Designing a minibinder for a DUF2147 domain-containing protein

The target is a DUF2147 domain-containing protein from Hyphomicrobiales.

Target sequence: MKRALLTAAIVLTASAAYAETQEECEAKWLAAEKAGIVFGVGMVGSTPTAAVDEETFLNADFATKTGFAVTLDCAVAGPGKHLGEIEFISNRTHKRLARWTPFKGLVVD

Starting binder: QKTLSEEMREFLEVLDEAIEVIKNHPEKREYTMELLIDLLPKGPKEISFIPPPDDDDDDDEDEFLSLLRKIHLKMFRIMMRLKAQQ

Predicted structure:
Amino acid sequence: MKRALLTAAIVLTASAAYAETQEECEAKWLAAEKAGIVFGVGMVGSTPTAAVDEETFLNADFATKTGFAVTLDCAVAGPGKHLGEIEFISNRTHKRLARWTPFKGLVVD
Amino acid sequence: QKTLSEEMREFLEVLDEAIEVIKNHPEKREYTMELLIDLLPKGPKEISFIPPPDDDDDDDEDEFLSLLRKIHLKMFRIMMRLKAQQ
């Protein structure tokens, strides 16, 4: 247990120093699809939209919900760029669950 | 940073890999070809309905579905790159 604080500090520092590559973000998104947590991404009108499992998404904590948006943004737009907006919908009901922008972050409905 | 030409080449490489899986498993050809044919015309403009994971899937079916998910995401990346250049 004595090394837990030092280990946490090293992990936080390393995370701050290393941005994920687009390929790493892609792999995480595809893993979420394979796990059945997300179903895919597409355009609804002019808006990038991801279909997710409603219960999994709503029960996840805010950081995890935000992680889905950041991962997709990274996987699609790549380093130094952002999608303008991402909407999350339930794969079952098609109701909007959340909206993300790079400047406002995630807003859960 | 990849160029758009590199993105297109990688997309085609994954597509060729998926076709090779179809060729190598003729007993599943009707199913696998139908999934691929349904995916390509829709492209990145609609949310894909690739079959969800199933514990009963064999390794070759798992490989093919993983390739389909990758194809779909790469199509979406290419579309978003093109839209960003407008």

All structures and outcomes here are model predictions, and none has been tested by experiment.

Is F76→N predicted to reduce how well the binder holds onto the target? Yes, the modelled hold is weaker than that of the reference, meaning the best design so far, here the starting binder. F76, on the binder's third helix, rests against target V41, G42, M43, P48 and V76. With asparagine, the binder cannot be placed reliably. A small polar amide probably covers this nonpolar patch poorly, so F76 stays.

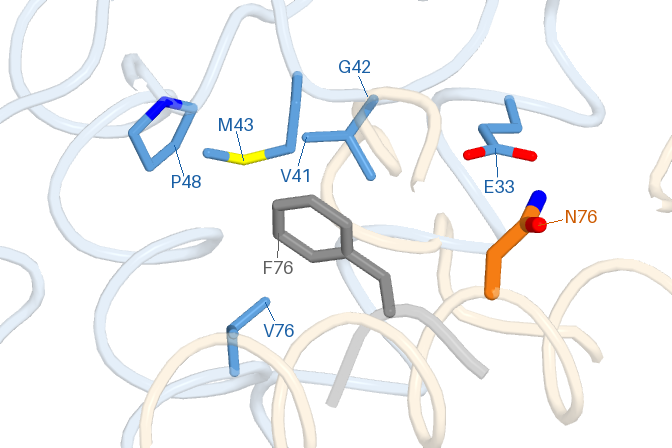
F76→N laid onto the earlier pose near target V41, M43, P48 and V76, with the old side chain gray, the new one orange and target residues blue. Dashes in these pictures mark polar contacts in a single prediction; some don't hold up in repeat predictions, and the text doesn't count them.

Might the I47→V/R69→A/K74→L/R77→K variant be expected to bind more poorly? Yes, poorer binding is expected, and its pose is uncertain. In the reference, loop residue I47 contacts target G42, T49, A51 and I89. On the third helix, R69 lies against target E33, while K74 and R77 form salt bridges with target E26. The changes shorten a hydrophobic side chain and remove positive charge facing an acidic surface. Either could hurt, but no single change can be blamed.

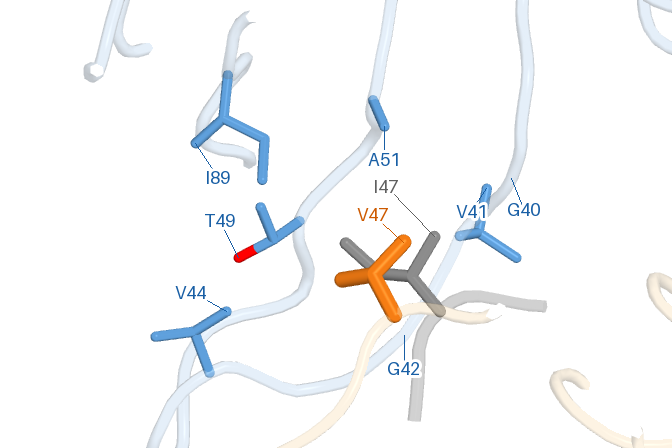
I47→V near target G42, T49, A51 and I89.

Does K45→N improve predicted binding? Yes, it goes up. Lysine and asparagine at this loop position both only graze target M43. Elsewhere, binder K2 settles against target E23, although binder E10 also nears that residue, bringing like charges together. These contacts do not explain the gain. The design with N45 becomes the reference.

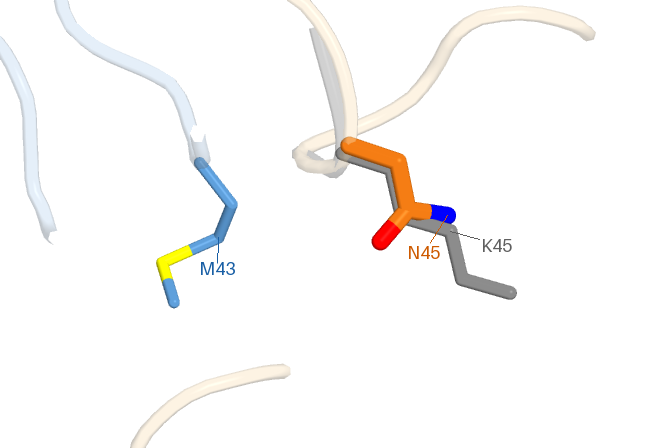
K45→N beside target M43.

Does R77→K loosen the modelled hold on the target? No, the predicted hold is about the same. Arginine touches target Q22, A75 and V76, hydrogen-bonds to the A75 backbone and forms a salt bridge with E26. Lysine retains only the salt bridge and the V76 contact, which suggests that a long, positive side chain supplies most of what matters here. The reference keeps R77.

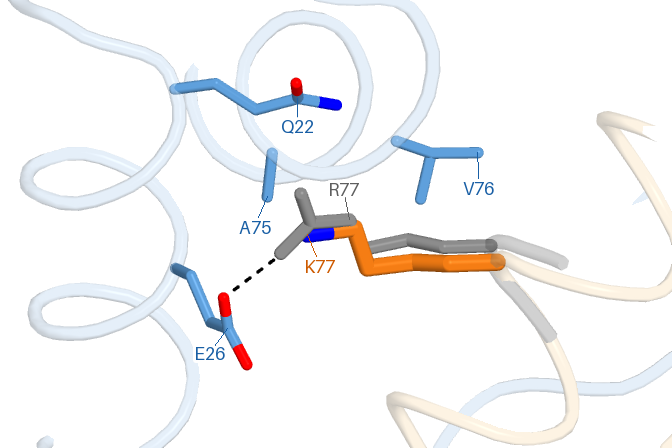
R77→K among target Q22, E26, A75 and V76.

Might K70→E be expected to weaken binding? Yes, much poorer binding is expected. K70, on the third helix, lies against target L30, and the glutamate variant has no dependable pose. The target helix carrying L30 also carries E26 and E33, so replacing a positive charge with a negative one may be unfavorable, even though K70 has no salt bridge to lose. The change is dropped.

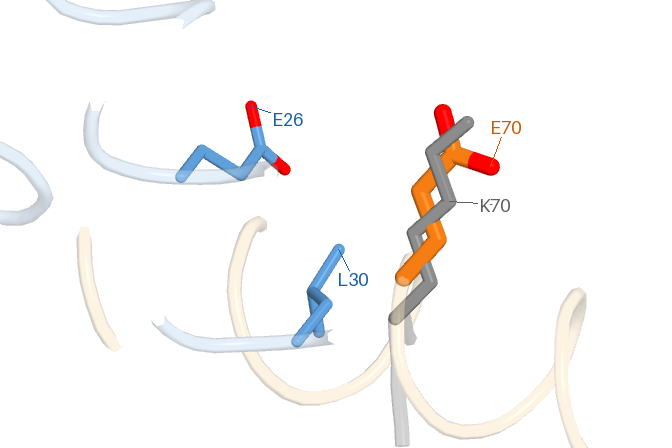
K70→E near target E26 and L30.

Is E46→T/S48→V/I50→V/S66→D predicted to make the binder bind better? Yes, computed binding improves. On the third helix, S66 only brushes target K34, whereas D66 rests against it and forms a salt bridge; binder R69 gains contact with K34 too. In the loop, positions 46 and 48 remain in light contact with the target strand spanning F39 to M43, and V50 begins to graze target F39. The new charge pair is a plausible cause, but it is not tested alone. All four changes enter the reference.

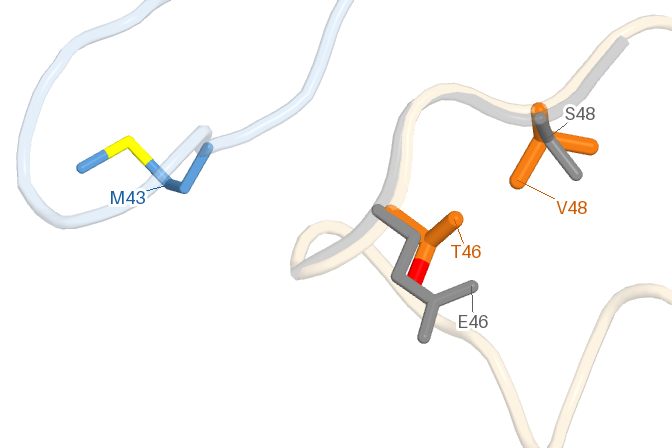
E46→T and S48→V, with target M43.

Is V48→Q/F76→L predicted to reduce the binder's hold? Yes, the modelled hold is far weaker. Leucine still meets target V41, G42, M43 and V76 but no longer reaches P48, while Q48 skims the target strand much as valine does. The binder's loop rearranges: V50 gains a backbone hydrogen bond with target F39, but P44 loses one with target M43, and I47 leaves target G42 and A51 for V41. Leucine may underfill the space taken by the ring, though glutamine could share the blame. Neither is kept.

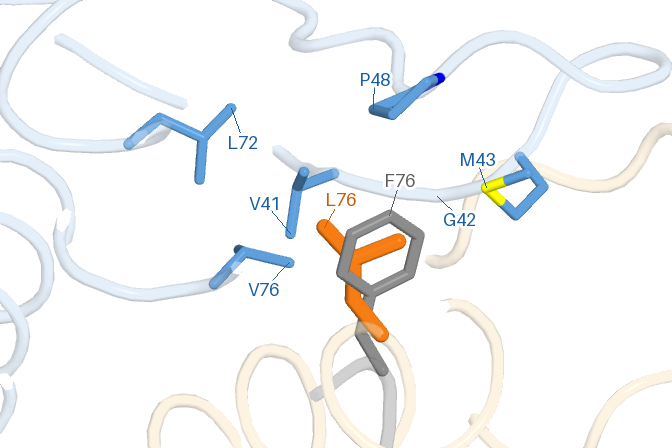
F76→L against target V41, G42, M43, P48 and V76.

Would the E7→A/L73→F variant be expected to bind more poorly? Yes, far poorer binding is expected. E7, on the first helix, has only a glancing contact with target Q22, which alanine loses. L73, on the third helix, sits against target E26, W29 and L30; phenylalanine keeps those neighbors and adds target L72, A75 and V76. Meanwhile, binder P44 loses its backbone bond to target M43, and binder I47 pulls away from target G40 and A51. The larger ring may disturb the fit despite touching more, although its effect is not isolated. The reference stands.

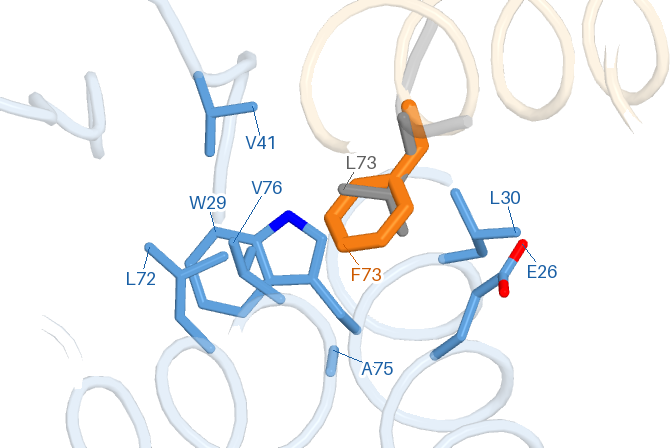
L73→F among target E26, W29, L30, L72, A75 and V76.

Does Q1→N/K2→N/I47→M/R77→Q raise predicted binding? No, the design is predicted to bind worse, in a shifted pose. The first two binder residues lose contact, including the salt bridge from K2 to target E23. M47 only skims target V41 and G42, where isoleucine reaches T49, A51 and I89. Q77 hydrogen-bonds to target E26 and the A75 backbone but, being neutral, cannot form a salt bridge. Lost charge pairing and poorer hydrophobic fit may both contribute, and the changes are set aside.

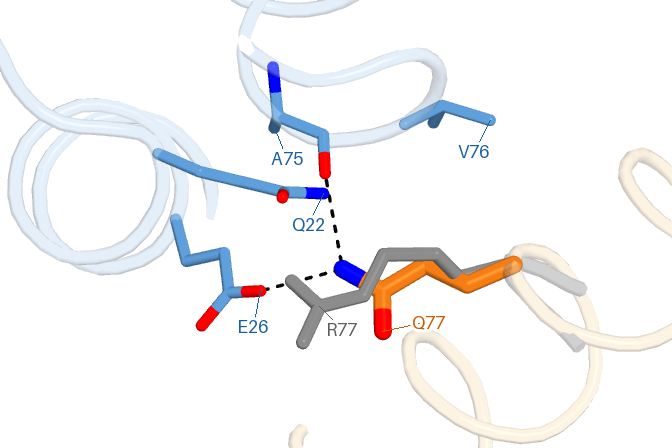
R77→Q near target Q22, E26, A75 and V76.

Does K74→H/F76→M weaken the modelled hold? Yes, the predicted hold is greatly reduced. Histidine, shorter than lysine and mostly uncharged, gives up the salt bridge with target E26 and makes no lasting contact. Methionine touches target V41, G42 and V76 but misses M43 and P48, plausibly because a slender chain covers less than a flat ring. Their shares of the loss cannot be separated, and both K74 and F76 remain.

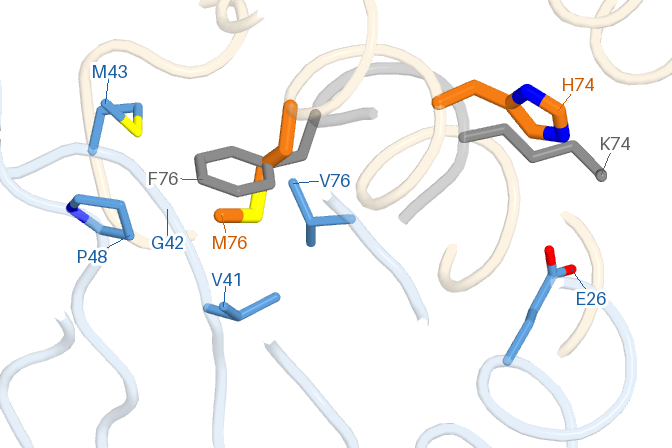
F76→M and K74→H near target E26, V41, M43, P48 and V76.

Might K70→F be expected to bind the target more poorly? Yes, much poorer binding is expected, with no reliable pose. A hydrophobic ring might seem suited to target L30, yet it fares badly, as glutamate does. Both remove a positive charge and a long, flexible chain, so either feature of lysine could matter. Its contact with L30 does not settle which. K70 is retained.

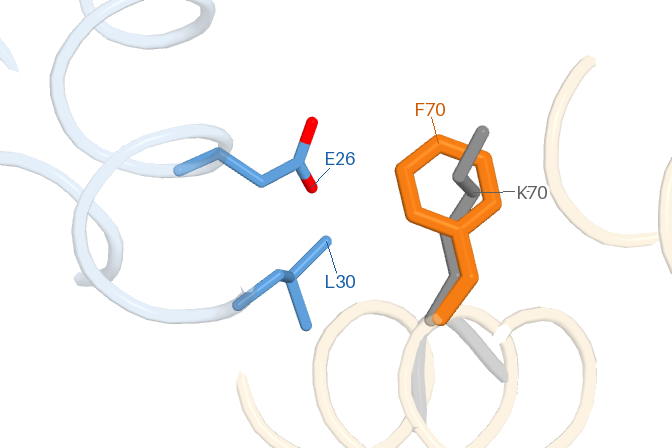
K70→F beside target L30 and E26.

Does D66→L/H72→V/R77→L/M79→F improve computed binding? No, it is predicted to be far worse, and the binder's position becomes uncertain. All four sites lie on the third helix. In the reference, D66 and R77 pair with target K34 and E26 respectively, H72 hydrogen-bonds to the backbone of target V41, and M79 contacts target M43. The nonpolar replacements can make neither the salt bridges nor the hydrogen bond, a likely reason for the loss, though no one site is singled out. None is carried forward.

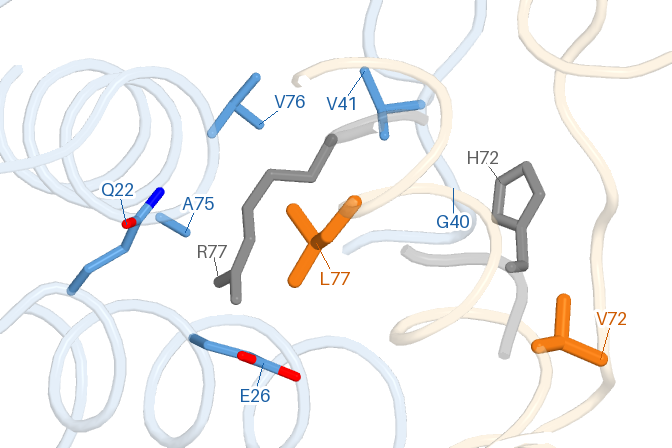
R77→L and H72→V laid onto the earlier pose, near target E26, V41, A75 and V76.

Is R77→S predicted to reduce how well the binder holds on? Yes, the modelled hold falls sharply. Serine touches target V76 and hydrogen-bonds to its backbone and to target Q22, but the salt bridge with target E26 is gone. Binder I47 also loses target G40 and A51. Since lysine is tolerated here, the likely lesson is that hydrogen bonds from a short, neutral residue cannot replace reach and positive charge. The reference is unchanged.

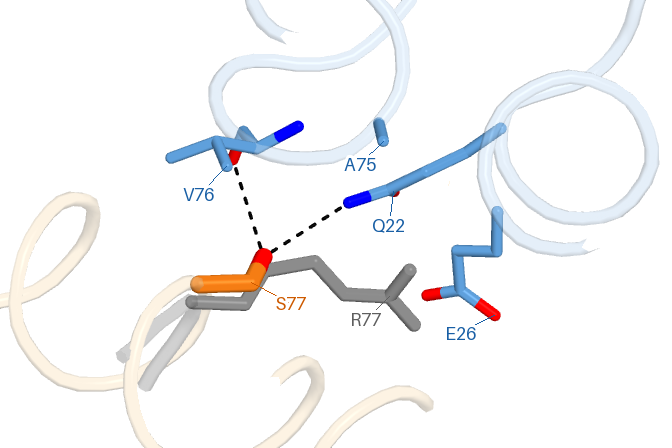
R77→S near target Q22, E26, A75 and V76.

Might the D57→A/R77→K variant be expected to bind more poorly? No; it is predicted to bind better. K77 keeps the salt bridge with target E26 and lies against both E26 and V76. Position 57, in an acidic stretch of the binder's loop, has no lasting target contact before or after. Elsewhere, binder N45 gains a hydrogen bond to the backbone of target G45, binder I47 trades target A51 for V41, and binder F49 reaches target H94. R77→K alone made little difference in an earlier reference, so trimming the loop's negative charge may help, but D57→A is not tested separately. This design becomes the reference.

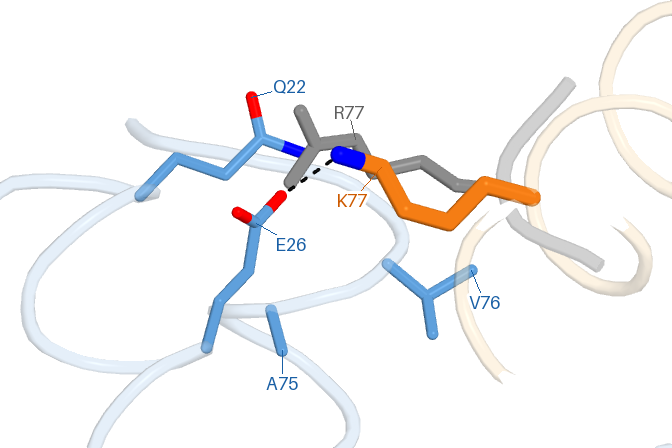
R77→K with target Q22, E26, A75 and V76.

Is N45→Y predicted to make the binder bind better? No, computed binding is worse. Asparagine now hydrogen-bonds to the backbone of target G45, whereas tyrosine merely brushes target M43, V44 and G45. Asparagine also outperforms lysine, so a compact polar residue seems to suit this loop position better than a long or bulky one. N45 stays.

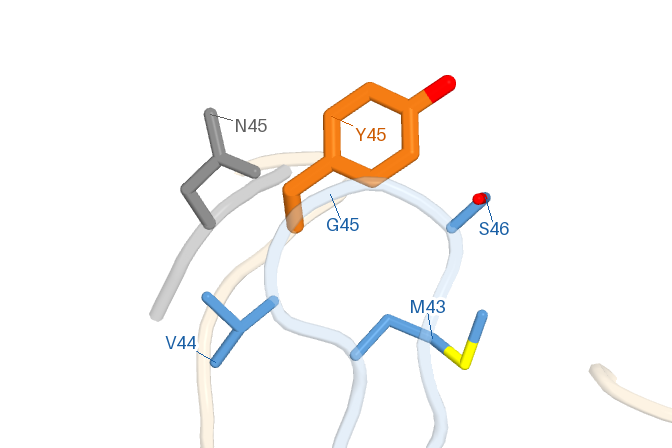
N45→Y beside target M43, V44 and G45.

Does Q1→S loosen the predicted hold? No, the modelled hold is essentially unaffected. Glutamine at the binder's tip only grazes target Q22 and P79, and serine makes no steady contact. Binder F49 also loses touch with target H94, at no evident cost. These contacts appear peripheral, and the reference keeps Q1.

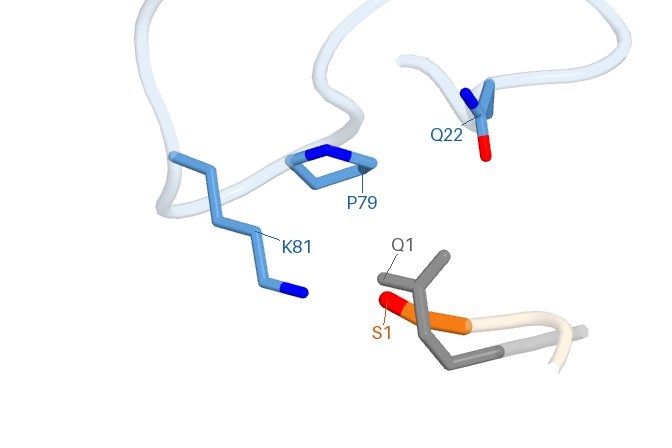
Q1→S near target Q22 and P79.

Would V48→N/V50→A/D66→S/F76→S be expected to weaken binding? Yes, far poorer binding is expected. The pose shifts, and none of the new residues stays in contact. Lost are the light touch of V48 on the target strand, the contacts of V50 with target E33 and F39 (including a backbone hydrogen bond to F39), the D66 salt bridge with target K34, and all the packing of F76. Serine at 76 is a likely contributor, given the result with asparagine, but the other changes may add to it. All are discarded.

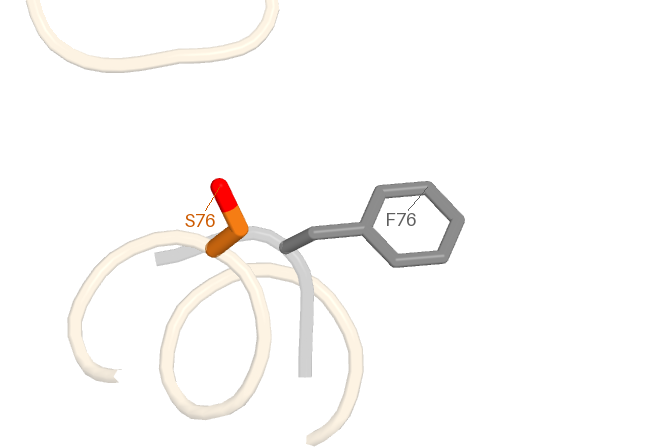
F76→S with the old binder laid onto the new pose, where no target residue is close enough to be drawn.

Does P52→Q increase predicted binding? No, it goes down. This loop proline has no lasting target contact, while glutamine hydrogen-bonds to the backbone of target E33 and rests against target F39. However, binder V50 loses its packing against those same residues, and binder P53 leaves target K34. Proline's rigidity may hold its neighbors in place, or glutamine may displace them. P52 is kept.

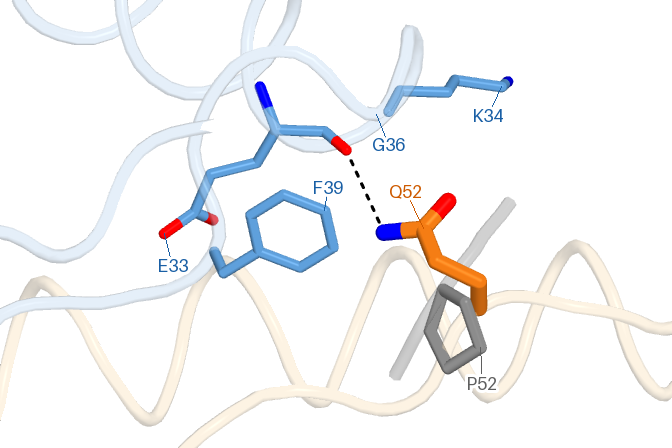
P52→Q near target E33, K34, G36 and F39.

The best design overall carries K45→N/E46→T/S48→V/I50→V/D57→A/S66→D/R77→K. It is predicted to bind far better than the starting binder, and its interface is modelled with confidence.

Final binder: QKTLSEEMREFLEVLDEAIEVIKNHPEKREYTMELLIDLLPKGPNTIVFVPPPDDDADDDEDEFLDLLRKIHLKMFKIMMRLKAQQ

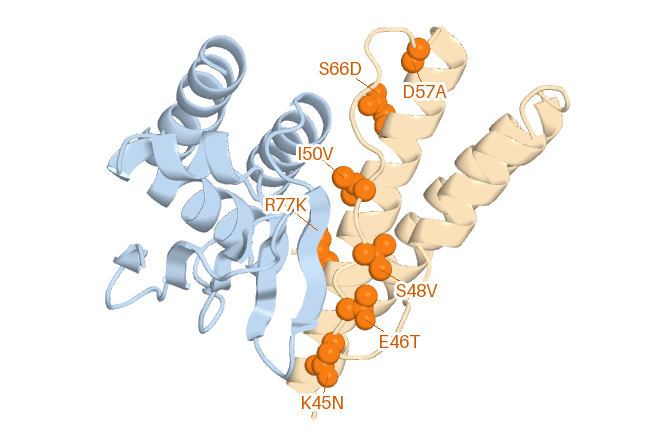
The whole final complex, with the target pale blue, the binder pale orange and side chains that differ from the start as orange spheres.

The predictions favor a binder whose third helix combines a hydrophobic center with matching charges around it. Phenylalanine at 76 covers the patch around target V41, M43, P48 and V76, supported by binder M79 and M80, and every design replacing it fares worse. Binder L73 fits against target W29 and L30, and binder H72 bonds to the backbone of target V41. Position 77 favors lysine or arginine opposite target E26, and position 70 favors lysine over glutamate or phenylalanine. Binder K74 and D66, the latter paired with target K34, also look useful, though that evidence comes from combined changes.

In the binder's loop, the predictions favor compact, polar N45 and rigid P52, with hydrophobic I47, F49 and V50 lying along the target's strands and adjoining loop. They argue against shrinking the ring at 76, removing the positive charge at 70 or 77, and adding bulk at 45 or, less certainly, 73. A new contact appears to be worth little when it costs neighboring residues their fit.